# Nanobody mutants against a cytochrome c oxidase assembly factor 6 homolog

The binder covers a largely helical surface of the cytochrome c oxidase assembly factor 6 homolog from Rhabditomorpha, along with part of its C-terminal tail. All structures and outcomes here are computational predictions, not laboratory measurements.

Target: MSQPEPSLKSERRKCYEARDKYVDCIDKFLAQGKNEQEAEKACRAERKEFNGDCPTSWVNHFIRKYQFERYKKTLAEQGVNIADKNALSE

Starting nanobody: EVQLVESGGGLVQPGGSLRLSCAASGFTSSDNFVAWFRQAPGKEREFVAESFNDGYISYGASVVGRFTMSRDDSKNTVYLQMNSLRAEDTAVYYCAAPKFLGIISFKLYWGQGTLVTVSS

Predicted complex (target, then binder):
């Protein structure tokens, strides 16, 4: 059965904390010069916790948001002007 | 193969309006980020607006409050309604879509562009 949507405030906070741990782990290893396969391997435990503490649909959503922020950062580094007003806050 | 085709550009007076369209093809259901960029002659390409498949929309600071983006997922088309146009909005407008190959690796696809000229 698919995981139900978290209904409790504490369950949502657990999910958000696991999300942040995972994306921070990925960012850390990428900043060290690791490629994405190496970063994913190094952050396997964090990904497992993220998958377990969040509904699958939320995990997919947060991964897409993370991917989006990374591509915008890449464009900014290439000289594209990425000054937006409503950048993803979640 | 991903293909993006913009349309709706033209000549308009300051204060006027235009509606741009971007028809996309070759995407899978997971490739749902579509964005608008623009580039004026001699300037860097600038982010304008973006839409996620979950309905979240984000705007560039220079256009917020004047431009409205919408999407029709059944037609794989996104729209940019441009109101209160100014001379500084003159640019070639491009739609773009990243196709992610991994967690951060992507290929960015651009349309051919549609010219918007705002002239008094």
């Amino acid at each position: 059965m698919s995981q139900p949507e978290p209904s409790l405030k504490s369950e949502r906070r657990k999910c958000y904390e696991a999300r942040d741990k995972y994306v921070d782990c990925i960012d850390k290893f990428l900043a060290q010069g690791k490629n994405e396969q190496e970063a994913e391997k190094a952050c396997r435990a964090e990904r497992k916790e993220f998958n377990g503490d969040c509904p699958t649909s939320w995990v997919n959503h947060f991964i897409r948001k993370y991917q989006f922020e990374r591509y915008k950062k890449t464009l900014a580094e290439q000289g594209v002007n990425i000054a937006d007003k409503n950048a993803l806050s979640e | 193969e991903v293909q993006l085709v913009e349309s709706g550009g033209g000549l308009v007076q300051p204060g006027g309006s235009l509606r741009l369209s971007c028809a996309a093809s070759g995407f899978t259901s997971s490739d749902n980020f579509v964005a608008w960029f623009r580039q004026a002659p001699g300037k860097e390409r600038e982010f304008v607006a973006e839409s996620f498949n979950d309905g979240y929309i984000s705007y560039g600071a220079s256009v917020v409050g004047r431009f409205t983006m919408s999407r029709d997922d059944s037609k794989n088309t996104v729209y940019l309604q441009m109101n209160s146009l100014r001379a500084e909005d003159t640019a070639v407008y491009y739609c773009a879509a990243p196709k992610f190959l991994g967690i951060i690796s992507f290929k960015l696809y651009w349309g051919q562009g549609t010219l918007v000229t705002v002239s008094s």

Residues are numbered sequentially along each chain, not by an antibody scheme. Mutations are always in the binder, and each mutant is compared with its parent, the best design up to that point.

## 1. Y56R+F106L

Y56 in CDR2 rests on target L88, and F106 in CDR3 on target Y71 and T74. The mutant is predicted to bind worse, so the parent stays.

R56 finds no steady partner, and binder Y59 and A61 lose their backbone hydrogen bonds to the tail. L106 keeps both contacts and adds target R70, which suggests, without proving, that the cost lies with the arginine.

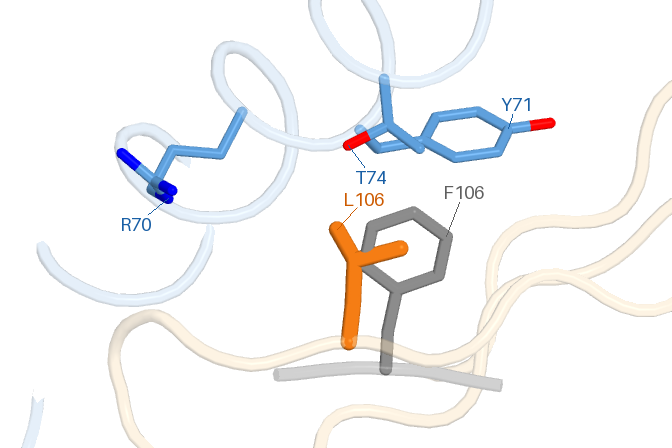
F106L beside target R70, Y71 and T74, with the old side chain gray, the new one orange and the target's residues blue. Only one of the repeated predictions is pictured each time, with dashes for its possible hydrogen bonds; the discussion ignores those that don't recur across predictions.

## 2. S58H+F100I

S58 in CDR2 hydrogen-bonds to target D84 and touches N86, while F100 in CDR3 lies against target Q67 and Y71. The pair produces much looser predicted binding and is dropped.

No reliable pose emerges. Histidine may be too bulky for the serine's place, or isoleucine may cover the helix less well than a flat ring.

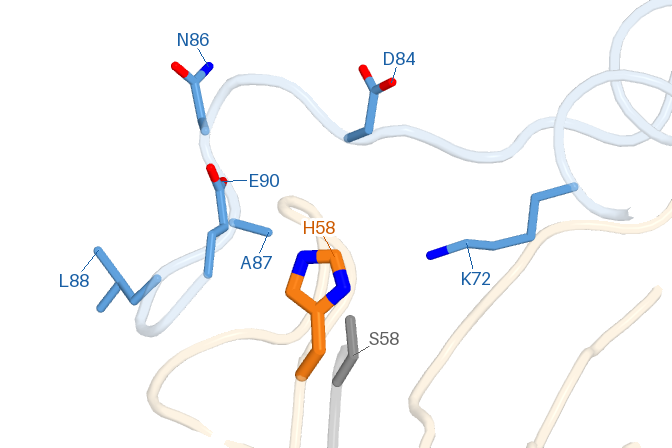
S58H among target D84, N86 and L88.

## 3. D54S+I104R

D54 in CDR2 hydrogen-bonds to target H61, and I104 in CDR3 contacts target L30, E36, Y66 and R70. With these mutations, predicted binding goes up, and the mutant becomes the parent.

R104 forms a salt bridge with target D27 while keeping the L30 contact and the backbone bond to E36. Binder I103 now also reaches target Y22, V23 and I26. These gains plausibly outweigh the nearby positive charge of target R70, two lost backbone bonds to target N81, and the lack of a steady partner for S54.

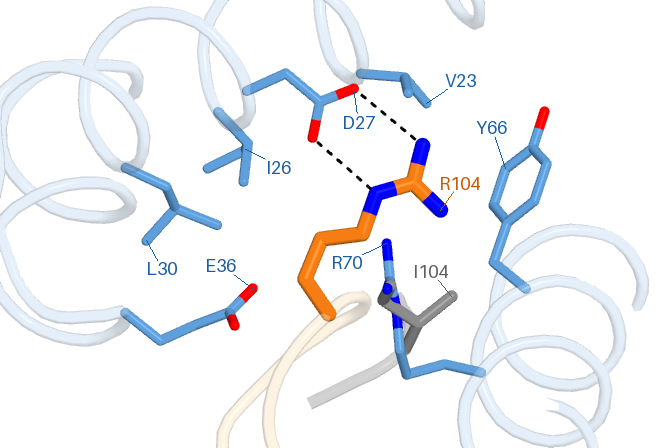
I104R near target D27, L30, E36 and R70, with the old binder laid onto the new pose.

## 4. I103T+F106Q

I103 sits in a pocket of target Y22, V23, I26, I63 and Y66, and F106 lies across target R70, Y71 and T74. Modelling suggests that the pair severely hinders recognition, and it is discarded.

The binder has no dependable placement. Both mutations put polar groups where hydrophobic side chains were packed, so either could be responsible.

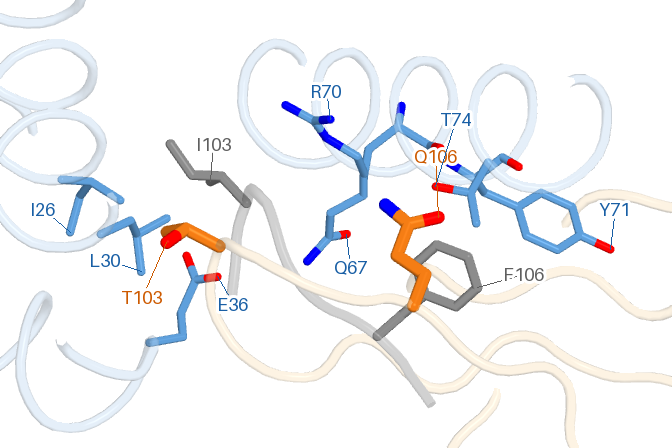
I103T+F106Q laid onto the parent's pose, near target I26, R70, Y71 and T74.

## 5. F33Y+F52H+I57M+G102P

F33 in CDR1 contacts target F68 and Y71. In CDR2, F52 and I57 only graze target R64 and K85, respectively, and the backbone of G102 in CDR3 bonds to target Q67. Predicted binding is far worse, so none of the four is kept.

The pose is unresolved. Proline lacks an amide hydrogen and restricts the backbone, making G102P a reasonable suspect, though it is not tested alone.

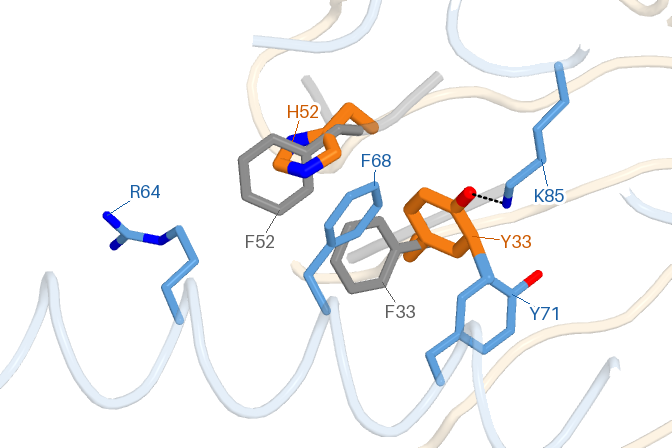
F33Y+F52H near target R64, F68 and Y71.

## 6. D31G+P98E+L101P+L108Y

D31 in CDR1 forms a salt bridge with target R64. In CDR3, P98 rests on target Y71, L101 brushes target E36, and L108 brushes target Y71 and L75. The set gives much looser computed binding and is rejected.

The binder docks differently: E98 pairs with target K65, Y108 meets target H61 and F62, and G31 has no steady contact. The new interactions apparently do not make up for the original arrangement.

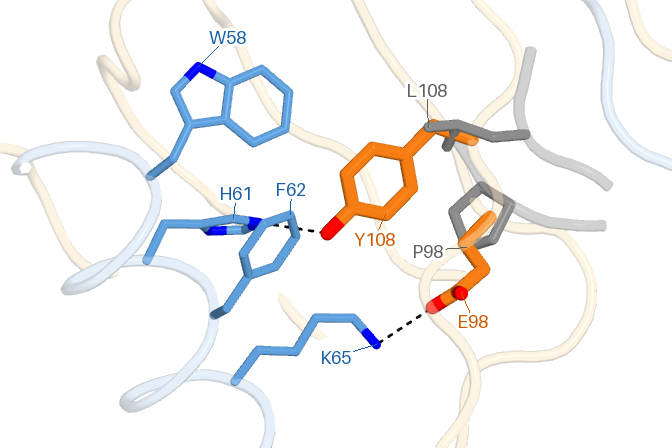
L108Y+P98E near target H61, F62 and K65, with the old binder laid onto the new pose.

## 7. P98V+S105T

P98 contacts target Y71, and S105 in CDR3 hydrogen-bonds to target E36 through both backbone and side chain. Predicted binding rises, and both mutations carry forward.

V98 and T105 keep the same partners, with threonine preserving the hydroxyl. Framework R45 and F47 regain their backbone bonds to target N81, and F37 picks up target I82. The β-branched residues may settle the loop, but their own contacts do not explain the gain.

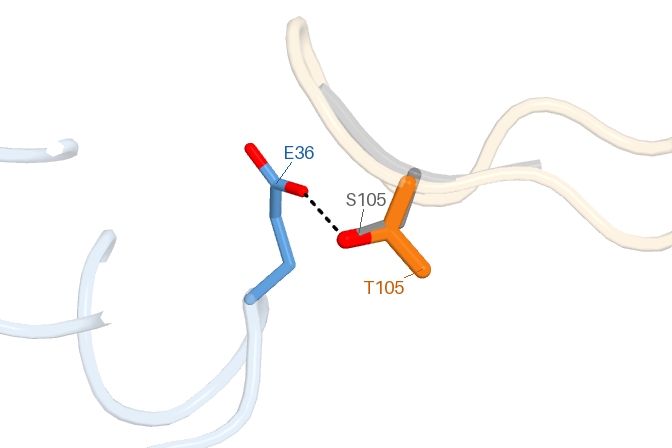
S105T beside target E36.

## 8. F33T+F100R

Both phenylalanines touch target Y71, with F33 also on target F68 and F100 on target Q67. The prediction is that this pair greatly weakens recognition, so the parent stands.

The pose shifts, T33 has no steady contact, and R100 retains only Q67. Removing two hydrophobic partners from Y71 is the likely cost.

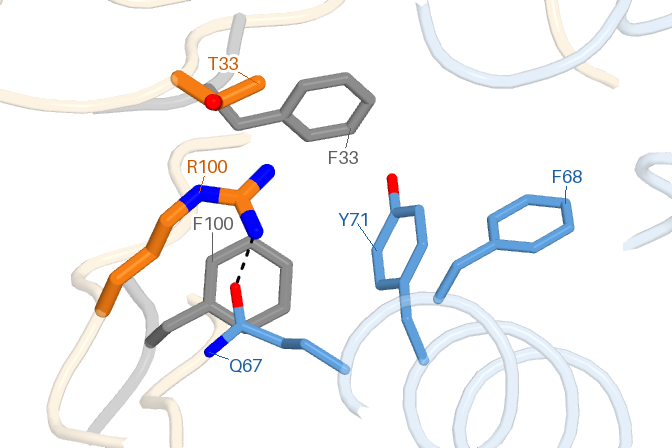
F100R+F33T near target Q67, F68 and Y71.

## 9. S54F+G102D+I103D+T105N

S54 has no steady partner. G102 bonds to target Q67, I103 fills the hydrophobic pocket, and T105 bonds to target E36. The mutant's computed binding is far worse, and it is set aside.

No credible complex forms. Burying aspartate in the pocket, and bringing two negative charges close to E36, are both probably costly.

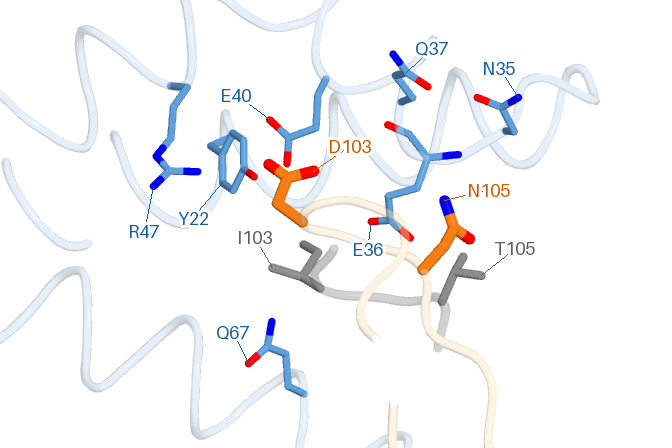
I103D+T105N laid onto the parent's pose, near target Y22, E36 and E40.

## 10. F100M+L101E

F100 spans target Q67 and Y71, while L101 barely reaches target E36. This pair yields much looser predicted binding and is not kept.

Like arginine earlier, M100 holds Q67 but loses Y71, hinting that the aromatic ring matters. E101 only skims E36, although the like charges could add a penalty.

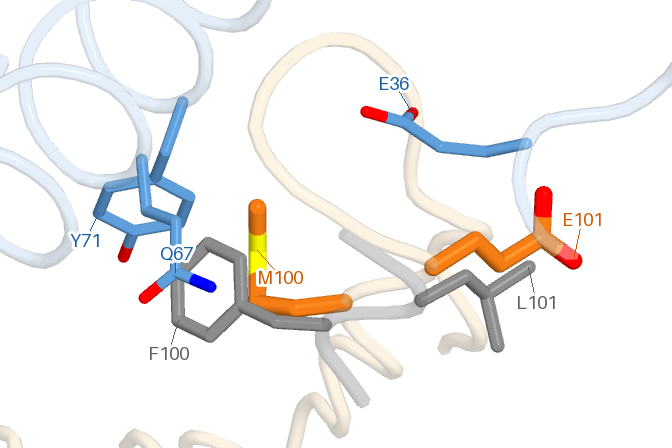
F100M+L101E near target E36, Q67 and Y71.

## 11. F33L+F52D

F33 lies against target F68 and Y71, and F52 against target R64. With these mutations, predicted binding stays about level, and the parent is retained.

L33 keeps both partners, so a ring seems unnecessary there. D52 touches target F68 instead of R64, which now hydrogen-bonds to binder S54.

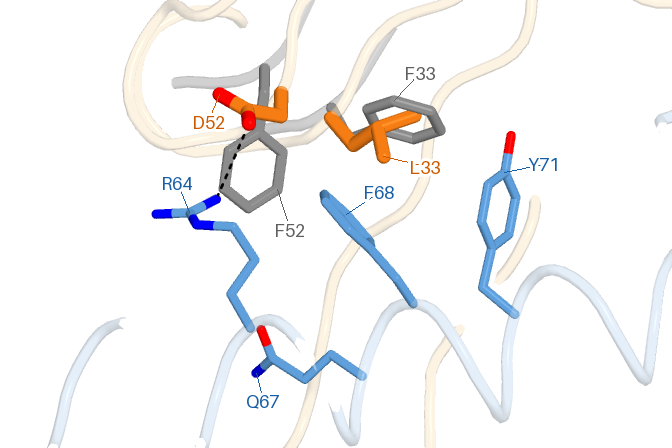
F33L+F52D near target R64, F68 and Y71.

## 12. F33K+Y56Q+F100K+L101K

F33 and F100 flank target Y71, while Y56 and L101 make slight contact with target E90 and E36, respectively. Modelling indicates sharply poorer recognition, and the mutant is dropped.

Its placement is uncertain. The lysines probably cover the aromatic patch poorly, and they add positive charge beside a target helix already rich in it.

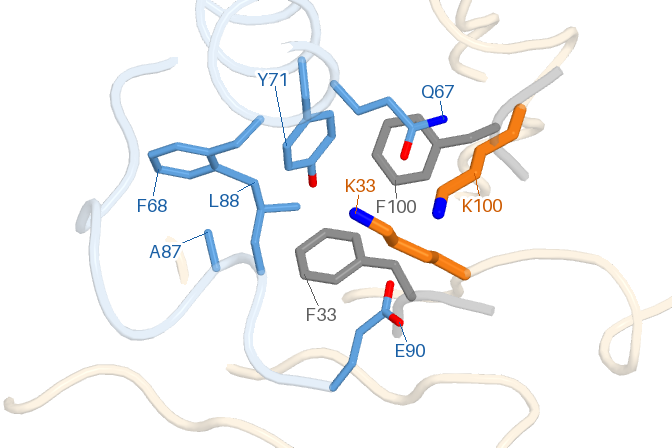
F100K+F33K near target Q67, F68 and Y71.

## 13. V98L+R104Q

V98 touches target Y71. R104 pairs with target D27, rests on L30 and bonds to E36 through its backbone. Binding is predicted to be far worse, leaving the parent in place.

There is no trustworthy pose. Glutamine cannot form the salt bridge, but uncharged isoleucine allowed docking in the starting design, so crowding by L98 may also contribute.

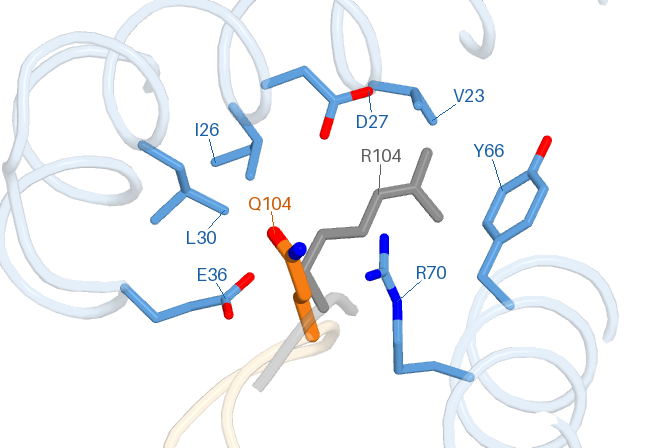
R104Q laid onto the parent's pose, near target D27, L30 and E36.

## 14. E50I+F52I

E50 in CDR2 now forms a salt bridge with target K85, and F52 contacts target R64. The pair produces much looser modelled binding and is rejected.

I50 reaches target Y71 and I82, and I52 reaches target F68 and L88. The salt bridge is gone, as is binder R45's backbone bond to target N81, suggesting that added hydrophobic contact cannot replace a polar hold on the tail.

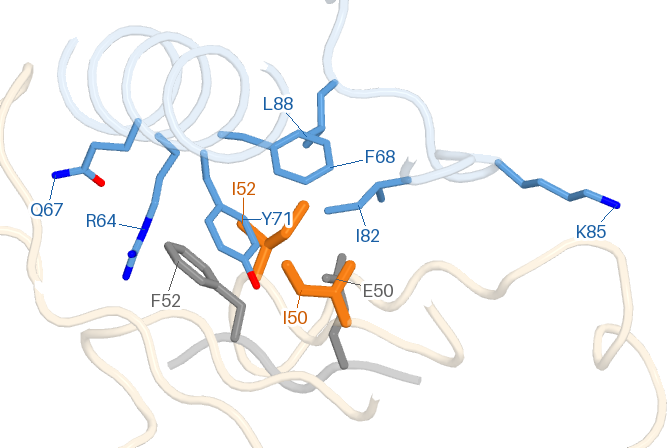
E50I+F52I near target F68, Y71, I82 and K85.

## 15. E50L+G102L

E50 pairs with target K85, and the G102 backbone bonds to target Q67. Predicted binding falls steeply, so neither mutation is kept.

L50 moves onto target F68 and Y71, while L102 keeps the Q67 bond and adds target E36 and E40. The pose shifts and both framework backbone bonds to target N81 disappear. Losing the glutamate may again loosen the tail, though bulk at 102 could also displace the binder.

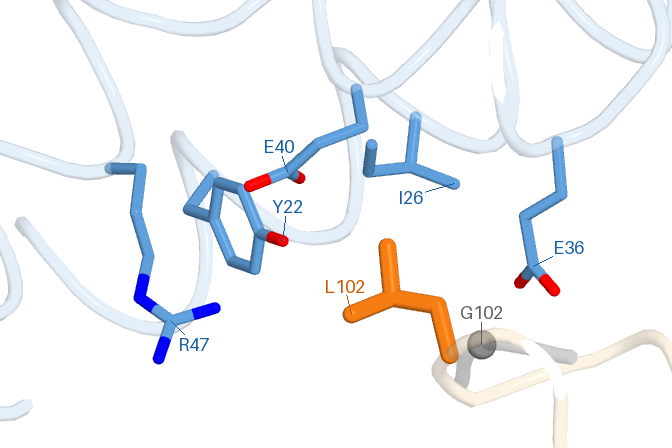
G102L near target I26, E36 and E40.

## 16. F33L+F52T+I57T+F106L

F33 contacts target F68 and Y71, F52 contacts target R64, and I57 has no steady partner. F106 covers target R70, Y71 and T74. Modelling suggests that the set enhances recognition, and all four carry forward.

L33 keeps Y71, L106 keeps all three partners, and neither threonine makes steady contact. Binder E50 gains a hydrogen bond to target Y71, and framework W110 meets target L75 and bonds to Q78, though contacts with target I82 are lost. Smaller side chains may let the binder seat better, but no single mutation can take the credit.

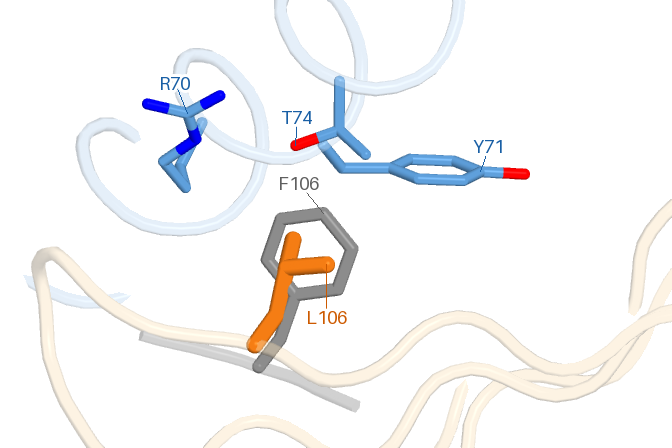
F106L beside target R70, Y71 and T74.

## 17. Y59D+I103Q

Y59 in CDR2 grazes target L88, and I103 occupies the hydrophobic pocket. The mutant is predicted to bind far worse and is discarded.

No pose is reliable. As with threonine and aspartate, a polar residue at 103 probably suits the pocket badly, although each comes with other mutations.

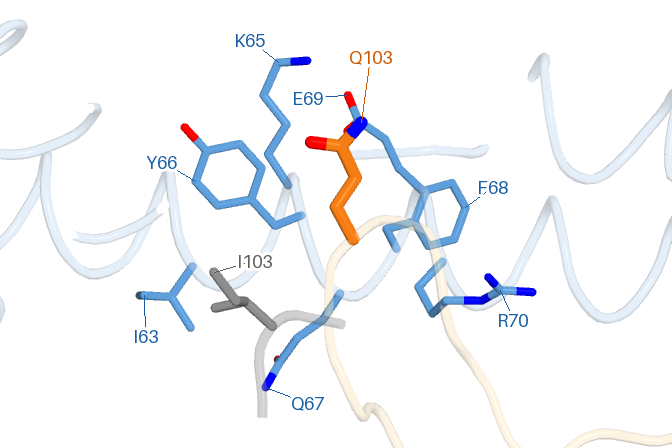
I103Q laid onto the parent's pose, near target I63, Y66 and Q67.

## The resulting design

Mutant 16 is the best overall, carrying F33L+F52T+D54S+I57T+P98V+I104R+S105T+F106L. Its modelled interface is confident, and its predicted binding is far better than the starting design's.

Final nanobody: EVQLVESGGGLVQPGGSLRLSCAASGFTSSDNLVAWFRQAPGKEREFVAESTNSGYTSYGASVVGRFTMSRDDSKNTVYLQMNSLRAEDTAVYYCAAVKFLGIRTLKLYWGQGTLVTVSS

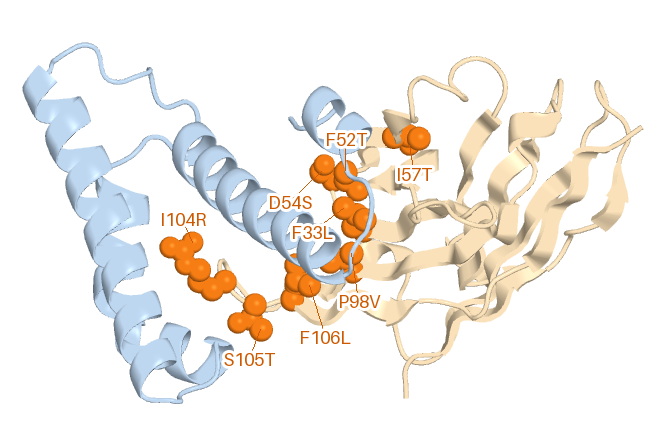
The whole final complex, with the target pale blue, the binder pale orange and side chains that differ from the start as orange spheres.

## What the target wants

The predictions favor an interface led by CDR3. Hydrophobic I103 fills the pocket of target Y22, V23, I26, I63 and Y66, R104 supplies a positive charge for target D27, and T105 offers a hydroxyl to target E36, which also bonds to the backbone of all three.

Around target Y71, they favor an aromatic ring at binder position 100 and nonpolar side chains at 33, 98 and 106, with leucine sufficient at 33 and 106. Acidic E50 links target Y71 and K85, while framework F37, R45 and W110 hold the target's L75 to N81 stretch. Small polar residues are tolerated at binder positions 52, 54 and 57.

The predictions argue against polar or charged residues at 100 and 103, hydrophobic replacements for E50, and giving up glycine at 102. Because every mutant combines changes, these position-by-position preferences remain inferences.